Mutating a minibinder against ribosomal protein L26

The starting design is a 79-residue minibinder with four helices, modelled against 60S ribosomal protein L26 from Cryptophyceae.

Target sequence: MKFSHQITRSKRKNRKKFSKSSSCERRRKMVSPLSKDLKIKYNVSSVPIRKEDEVQIIRGSFKGKRGKIVQCHRKNFHIFIDKIINAKTSKNSSYVPISPSNVIVTGINLNHDRKIFFSKKMSL

Starting design: SEDEEIIYALDLMFFLGEQLIEKGIEEWPEEVMEYIKRVIKRVEENPEYIELYAEENGVPKEDVIEIIDALKDYIEENQ

Computed backbone of the complex, before any changes:
Amino acid sequence: MKFSHQITRSKRKNRKKFSKSSSCERRRKMVSPLSKDLKIKYNVSSVPIRKEDEVQIIRGSFKGKRGKIVQCHRKNFHIFIDKIINAKTSKNSSYVPISPSNVIVTGINLNHDRKIFFSKKMSL
Amino acid sequence: SEDEEIIYALDLMFFLGEQLIEKGIEEWPEEVMEYIKRVIKRVEENPEYIELYAEENGVPKEDVIEIIDALKDYIEENQ
């Protein structure tokens, strides 16, 4: 009965909940780096991906292609990009699932929430 | 949709908090503090958003609650 560091324990518990939780690890898988131009413009290196963001693919069979994100499957860590489809021989085509780690964000929409993140008041 | 908006707002709030804590930033900008308080207030007014976020991200609801509570504690400690 000699733990008088409740404040210290609270800080350690809070830090552990943020930095080592499985939820934190999953959120990071839905984060993509910004393009060089955007990094310089906003002083931010990466951002949680969002529908309607413009991206460029940097790895895989579709490297170099650009498009808008039309859907995010957060459970599976997949995004689906407009015009990036499986052109199979059948009449059906489906979006190619792409990992956020294989794209860079080249265009963003600034809404109220994002304005705070991109305010340049933090070096993120 | 409104559901998509709150899911992203929570995601962004958690990412902001994670970045500030990981970088050792102890003086959080006032506009960041206001944003976090505003998002938490929305969730307190509509607790079903916790379940919505948890299901959309494939994480236990209890983990989301713990992160929100930890973030609230961190904000009060830094005021």

The binder lays its first helix across the target. Binder Tyr8, Leu12, Phe15 and Leu16 cover a largely nonpolar patch formed by target Val31, Pro48, Phe117 and Met122, while nearby acidic side chains pair with target arginines. The second helix meets the target's C-terminal region, and the fourth lies beside target Phe18.

All structures and binding effects described here are computed predictions rather than measurements. Each trial mutates the binder and is compared with the baseline, the best design so far.

Trial 1 changes glutamate 22 to lysine and valine 59 to methionine, and the pair is predicted to be harmless. The charge reversal removes a salt bridge to target Arg28, while methionine takes over valine's contact with target Ser23. The bridge seems dispensable here, and the starting design remains the baseline.

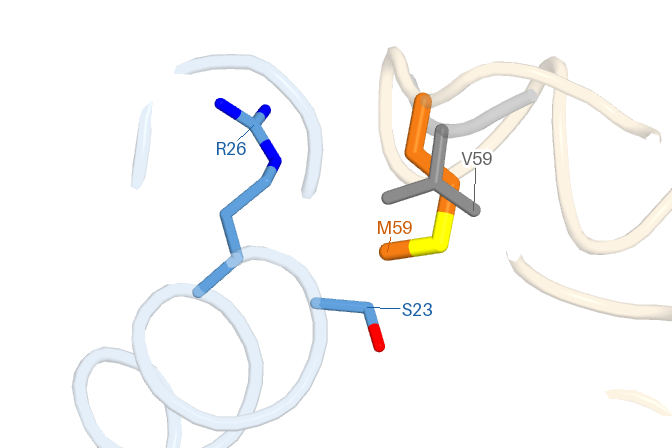
Valine 59 to methionine near target Ser23 and Arg26, with the old side chain gray, the new one orange and target residues blue. Here and below, any dashes link polar atoms that lie close in one sampled model; a bond that most other predictions lack is treated as absent in the text.

Trial 2 changes phenylalanine 15 to leucine, and predicted affinity falls. The ring in the first helix reaches target Val31, Pro48 and Phe117, whereas leucine misses Val31. Binder Tyr8 also loses its hold on Pro48. Leucine is hydrophobic but probably too small for this space, and it is discarded.

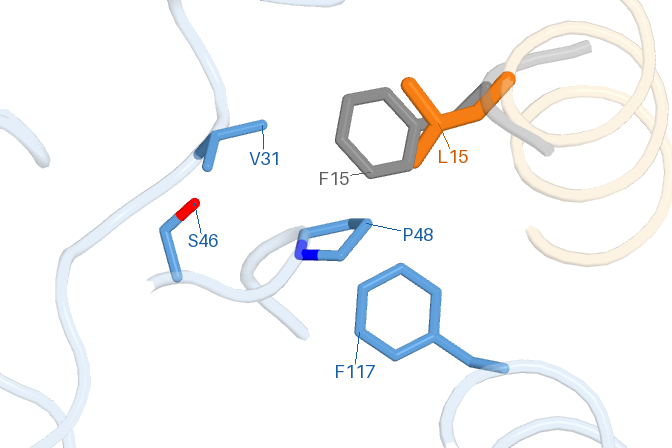
Phenylalanine 15 to leucine, with target Val31, Ser46, Pro48 and Phe117.

Trial 3 combines glutamate 4 to asparagine with phenylalanine 14 to glutamine. This design is predicted to bind far more weakly and is rejected. In the baseline, binder Glu4 only grazes target Lys51, while Phe14 rests against target Arg27. The mutant cannot be placed reliably on the target. Losing the ring is a plausible cause, but the two mutations are not separated.

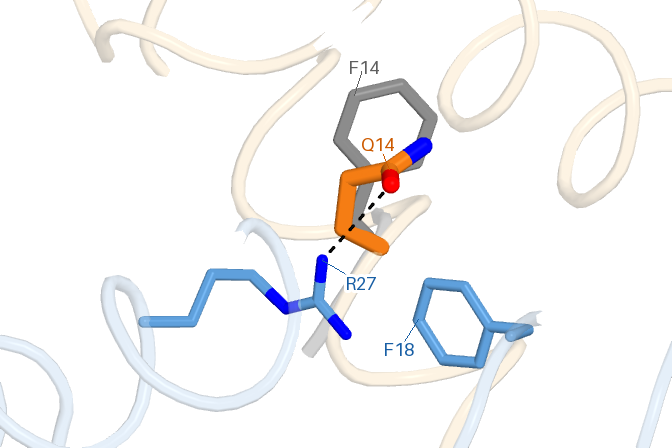
Phenylalanine 14 to glutamine, with target Phe18 and Arg27.

In trial 4, glutamate 22 to aspartate leaves predicted affinity unchanged. The shorter acid still forms the salt bridge with target Arg28. Taken with trial 1, this suggests a tolerant position. The baseline keeps glutamate.

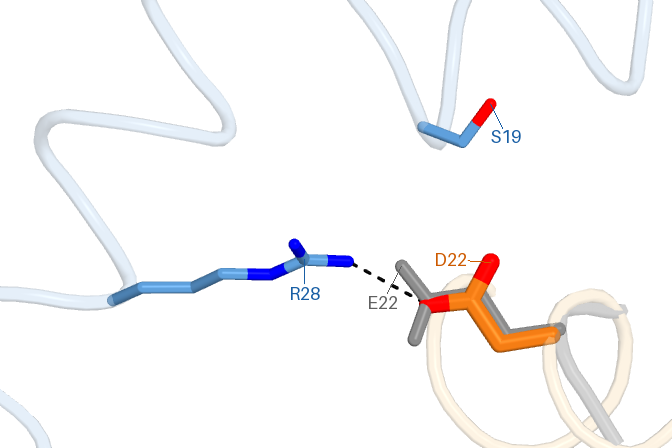
Glutamate 22 to aspartate, with target Ser19 and Arg28.

Trial 5 pairs glutamate 56 to arginine with glutamate 66 to alanine, which together are predicted to be harmless. Either residue at binder position 56 only brushes target Arg74 and Lys75, and alanine gives up a faint contact with target Lys17. Such peripheral charges apparently matter little. The baseline stands.

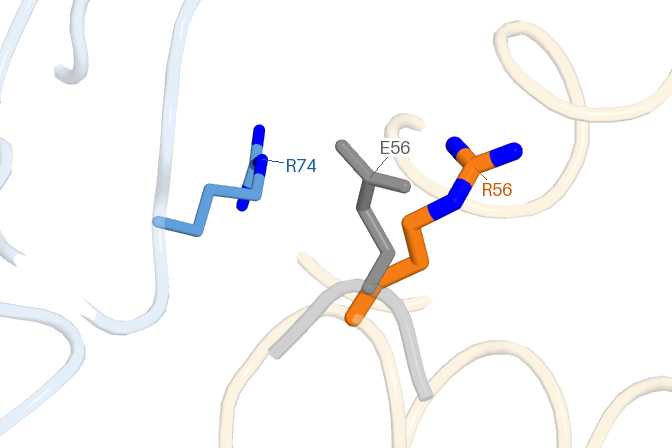
Glutamate 56 to arginine, with target Arg74.

Trial 6, tyrosine 35 to lysine, is predicted to be very harmful. The tyrosine, in the second helix, lies against target Asp113 and Ile116, and with lysine the model finds no dependable binding arrangement. Although lysine could in principle pair with the aspartate, a nonpolar surface against Ile116 is probably worth more. The mutation is dropped.

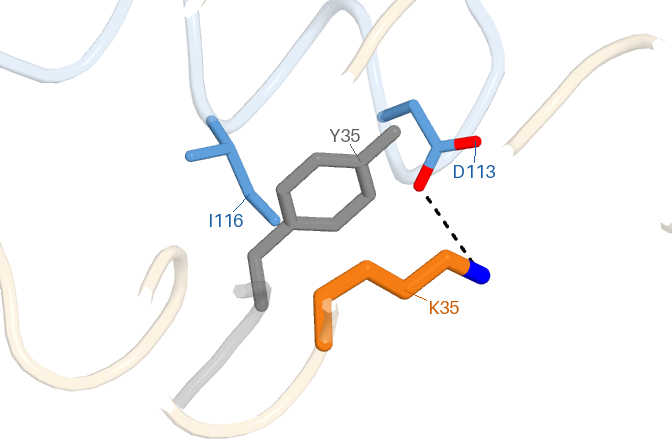
Tyrosine 35 to lysine, with target Asp113 and Ile116.

With glycine 58 to arginine in trial 7, predicted affinity holds steady. The loop glycine hardly meets the target, whereas arginine lies along target Lys75. Elsewhere, binder Glu31 loses its salt bridge to target Lys121. These changes may be minor or may cancel, and the baseline retains glycine.

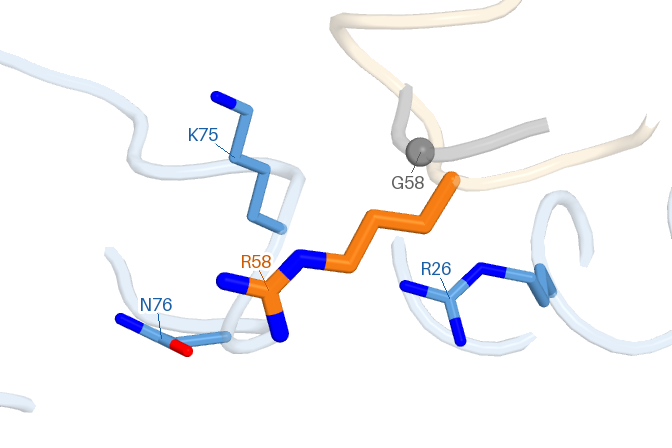
Glycine 58 to arginine, with target Arg26, Lys75 and Asn76.

Trial 8 changes leucine 12 to methionine and glutamate 18 to leucine, and the design is predicted to bind more weakly. Methionine keeps target Pro48 and Phe117 but loses Asp113. The new Leu18 trades a salt bridge with target Arg27 for contacts with target Phe18, Ser19 and Arg28, while staying against Cys24. Either mutation could be responsible, and the pair is set aside.

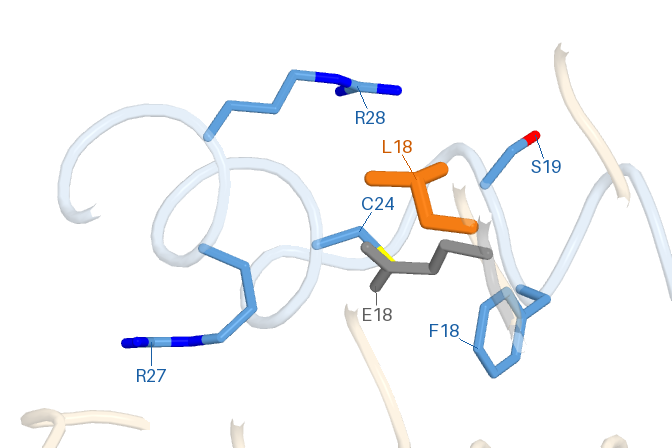
Glutamate 18 to leucine, with target Phe18, Ser19, Cys24, Arg27 and Arg28.

Trial 9, phenylalanine 15 to valine, is predicted to be harmful. Valine loses target Val31 and Pro48 and only skims Arg27 and Phe117. As with leucine, a smaller side chain seems to leave the nonpolar patch underfilled, so the baseline keeps phenylalanine.

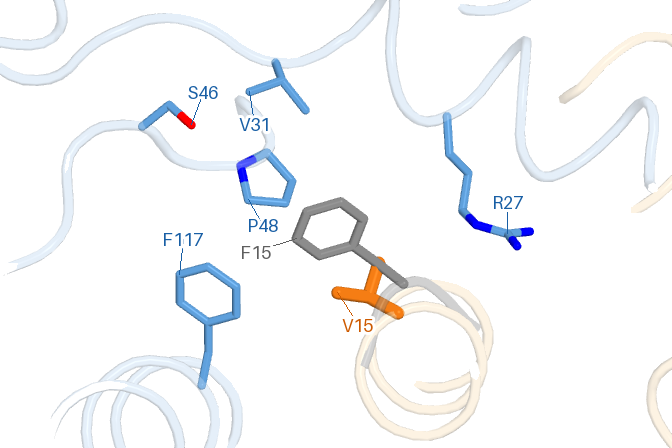
Phenylalanine 15 to valine, with target Arg27, Val31, Ser46, Pro48 and Phe117.

Trial 10 makes the mutations glutamate 55 to leucine and alanine 70 to glycine, and predicted affinity stays about level. A backbone hydrogen bond from binder position 55 to target Lys75 disappears, as does the alanine's contact with target Lys17. Neither looks essential, and the baseline is unchanged.

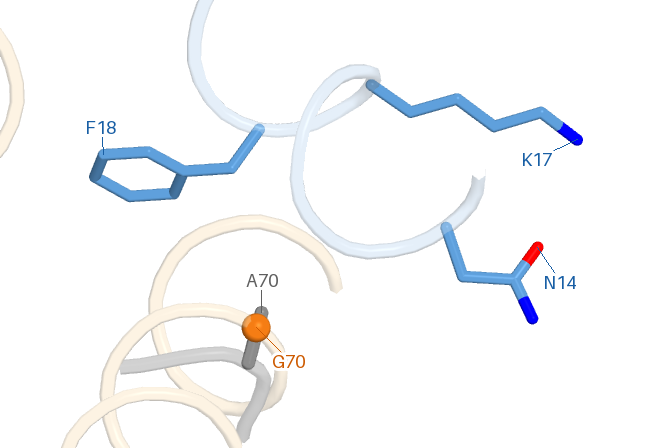
Alanine 70 to glycine, with target Asn14, Lys17 and Phe18.

In trial 11, leucine 16 to arginine is predicted to be harmless. Leucine sits against target Phe117 and Met122. Arginine keeps the Phe117 contact and hydrogen bonds to the backbone of both residues. Its long aliphatic stem and polar tip may together make up for the lost leucine, but with no gain it is not adopted.

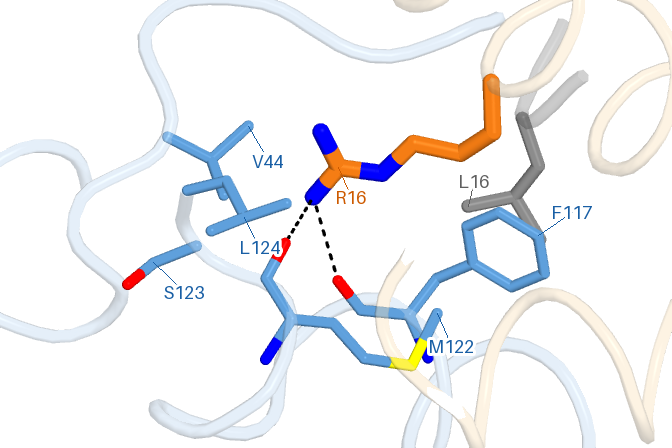
Leucine 16 to arginine, with target Val44, Phe117, Met122, Ser123 and Leu124.

Trial 12 combines glutamate 18 to leucine with tyrosine 35 to leucine, and predicted affinity rises. Binder Leu18 again gives up the Arg27 salt bridge and nestles against target Phe18, Ser19 and Cys24. Leu35 preserves the contacts with target Asp113 and Ile116, consistent with a preference for nonpolar bulk there. Binder Tyr8 also moves its hydrogen bonding from target Pro48 and Arg114 to the backbone of Lys51.

Neither mutation is tested alone, so the credit belongs to the pair. The contrast with trial 8 shows that Leu18 can appear in either outcome, depending on its companion. This double mutant becomes the baseline.

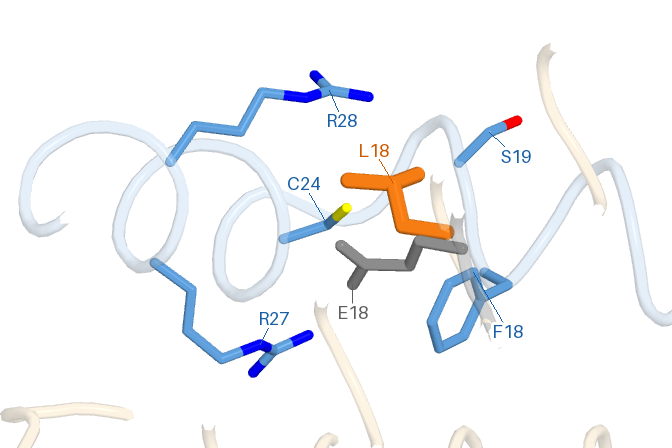
Glutamate 18 to leucine, shown beside target Phe18, Ser19, Cys24, Arg27 and Arg28.

Trial 13 changes glutamate 5 to alanine and glutamate 26 to asparagine, and predicted affinity falls sharply. Salt bridges to target Arg50 and Lys11 are lost, and the binder shifts on the target. These acids may help position it on a basic surface, although the Arg50 bridge vanishes without cost in trial 5. Their separate roles are unresolved, and both are retained.

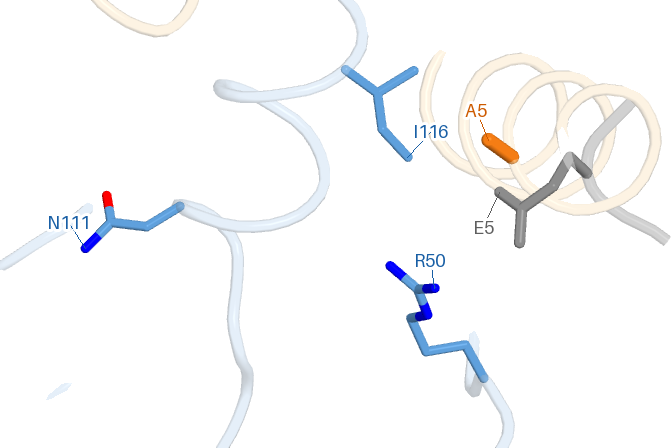
Glutamate 5 to alanine, with target Arg50, Asn111 and Ile116.

With phenylalanine 15 to tryptophan in trial 14, the design is predicted to bind more tightly. The larger ring keeps target Val31, Pro48 and Phe117 and exchanges a contact with Ser46 for one with Arg28. Since leucine and valine both do worse than phenylalanine, the likely explanation is that this site rewards a broad aromatic surface. Trp15 joins Leu18 and Leu35 in the baseline.

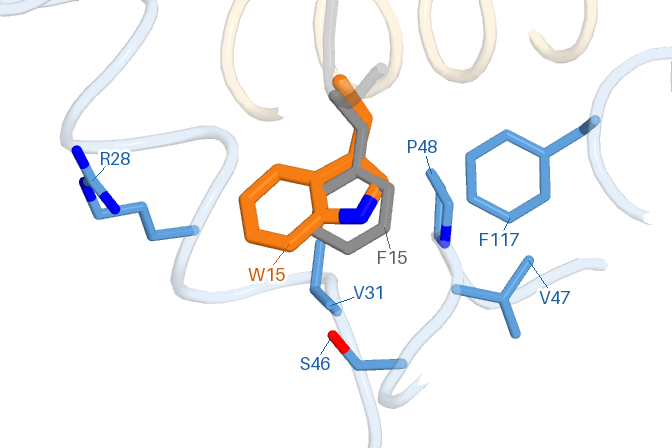
Phenylalanine 15 to tryptophan, with target Arg28, Val31, Ser46, Val47, Pro48 and Phe117.

Trial 15, tyrosine 53 to arginine, is predicted to be strongly harmful. The tyrosine, in the third helix, has only a glancing contact with target Arg27, but its replacement puts a positive charge close to that arginine. Repulsion is a reasonable explanation, and the mutation is rejected.

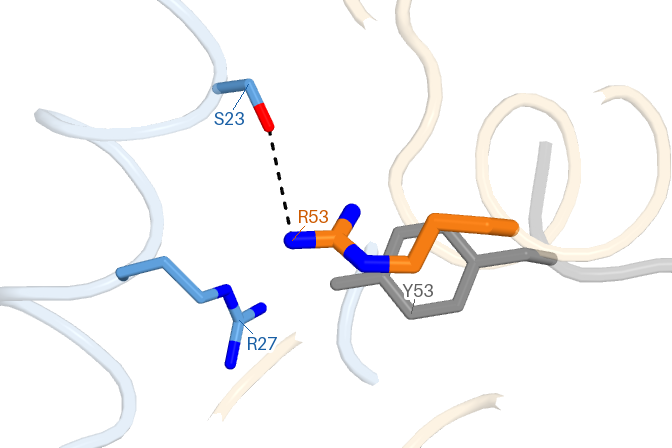
Tyrosine 53 to arginine, with target Ser23 and Arg27.

Trial 16 changes lysine 23 to methionine, and the design is predicted to bind much more weakly. The lysine lies against Leu124, the target's last residue, while methionine finds no lasting partner. That contact is also lost in trial 11 without penalty, so it does not by itself explain the drop. Lysine stays.

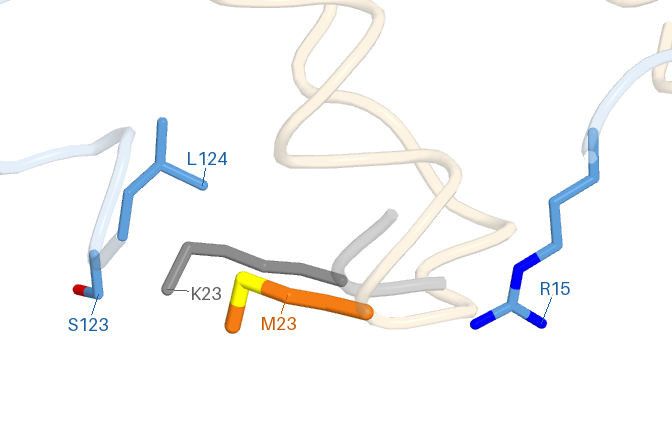
Lysine 23 to methionine, with target Arg15, Ser123 and Leu124.

In trial 17, aspartate 63 to glycine makes predicted affinity fall steeply. The aspartate only lightly meets target Ser22 and Ser23, and glycine just brushes target Phe18. Yet the binder moves, and its Tyr8 and Leu12 lose contacts with target Lys51 and Pro48. Glycine's flexibility may unsettle the fourth helix, which would make the effect indirect. The baseline keeps aspartate.

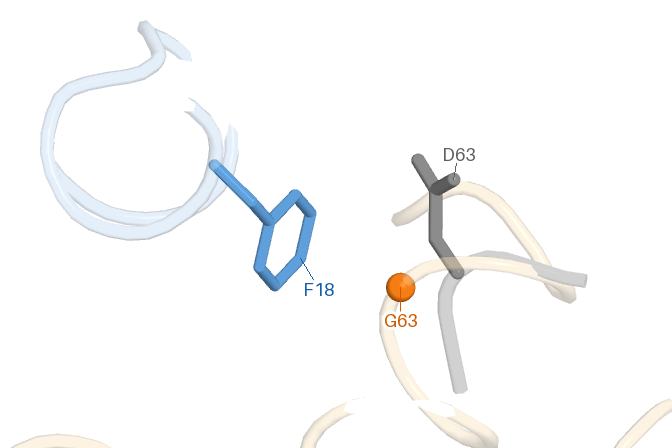
Aspartate 63 to glycine near target Phe18, with the old binder laid onto the new pose.

Trial 18 pairs glutamate 31 to leucine with valine 59 to tryptophan, a combination predicted to be harmful. Leucine loses the salt bridge to target Lys121 and most of the contact with Ile116, while tryptophan extends from target Arg26 to Arg27. The added contact does not rescue the design. The blame cannot be divided, and neither mutation is kept.

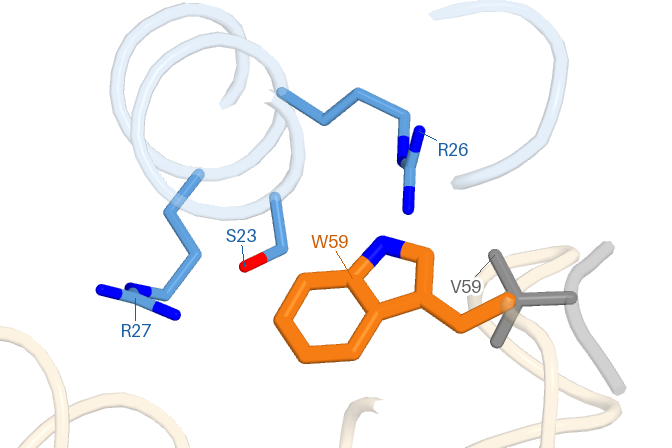
Valine 59 to tryptophan, with target Ser23, Arg26 and Arg27.

Trial 19 changes tyrosine 8 to glutamate, and predicted affinity falls a long way. Tyrosine lies against target Arg50 and Arg74 and hydrogen bonds to the backbone of Lys51, whereas glutamate scarcely reaches Arg50 and Lys51. Even among basic residues, a ring's shape and reach can apparently outweigh a complementary charge. Tyrosine is retained.

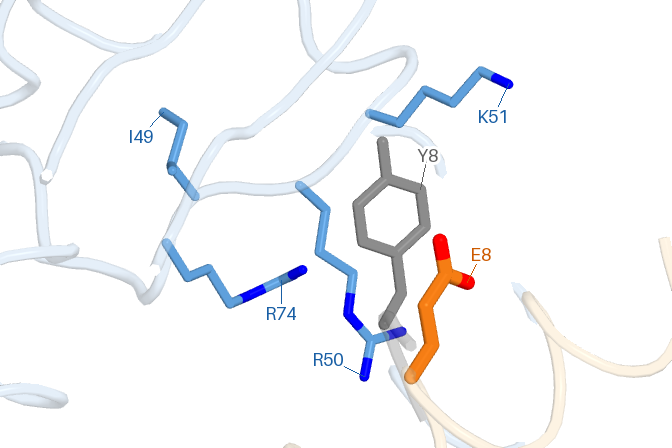
Tyrosine 8 to glutamate, with target Ile49, Arg50, Lys51 and Arg74.

The best design overall comes from trial 14 and carries phenylalanine 15 to tryptophan, glutamate 18 to leucine and tyrosine 35 to leucine. It is predicted to bind much more tightly than the starting design, and its interface is modelled with confidence.

Final design: SEDEEIIYALDLMFWLGLQLIEKGIEEWPEEVMELIKRVIKRVEENPEYIELYAEENGVPKEDVIEIIDALKDYIEENQ

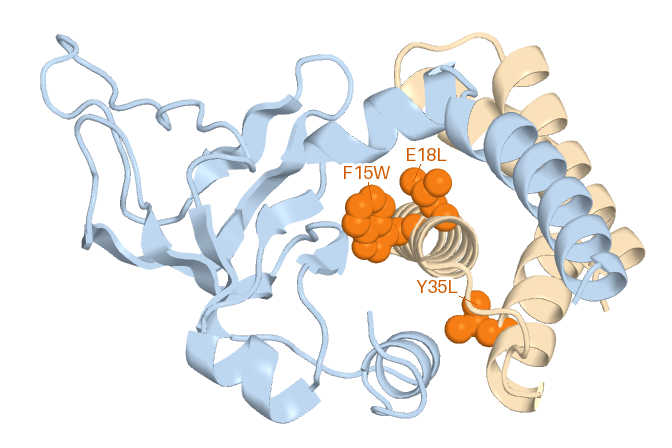
The whole final complex, with the target pale blue, the binder pale orange and side chains that differ from the start as orange spheres.

For this target, the predictions favor an interface carried by the binder's first helix. Position 15 does best with a large aromatic side chain over target Val31, Pro48 and Phe117, supported by Leu12, and position 8 prefers tyrosine to an acid. Leucines at binder positions 18 and 35 are favored as a pair, facing target Phe18 and Ile116 respectively. Binder positions 16 and 22 appear more forgiving, as do 55, 56, 58, 66 and 70 in the variants tried.

The predictions also favor keeping binder Lys23, Tyr53 and Asp63 and, less certainly because they change only in pairs, Phe14 and the glutamates at 5, 26 and 31. They argue against a smaller side chain at 15, lysine at 35, glycine at 63 and a positive charge at 53, next to target Arg27.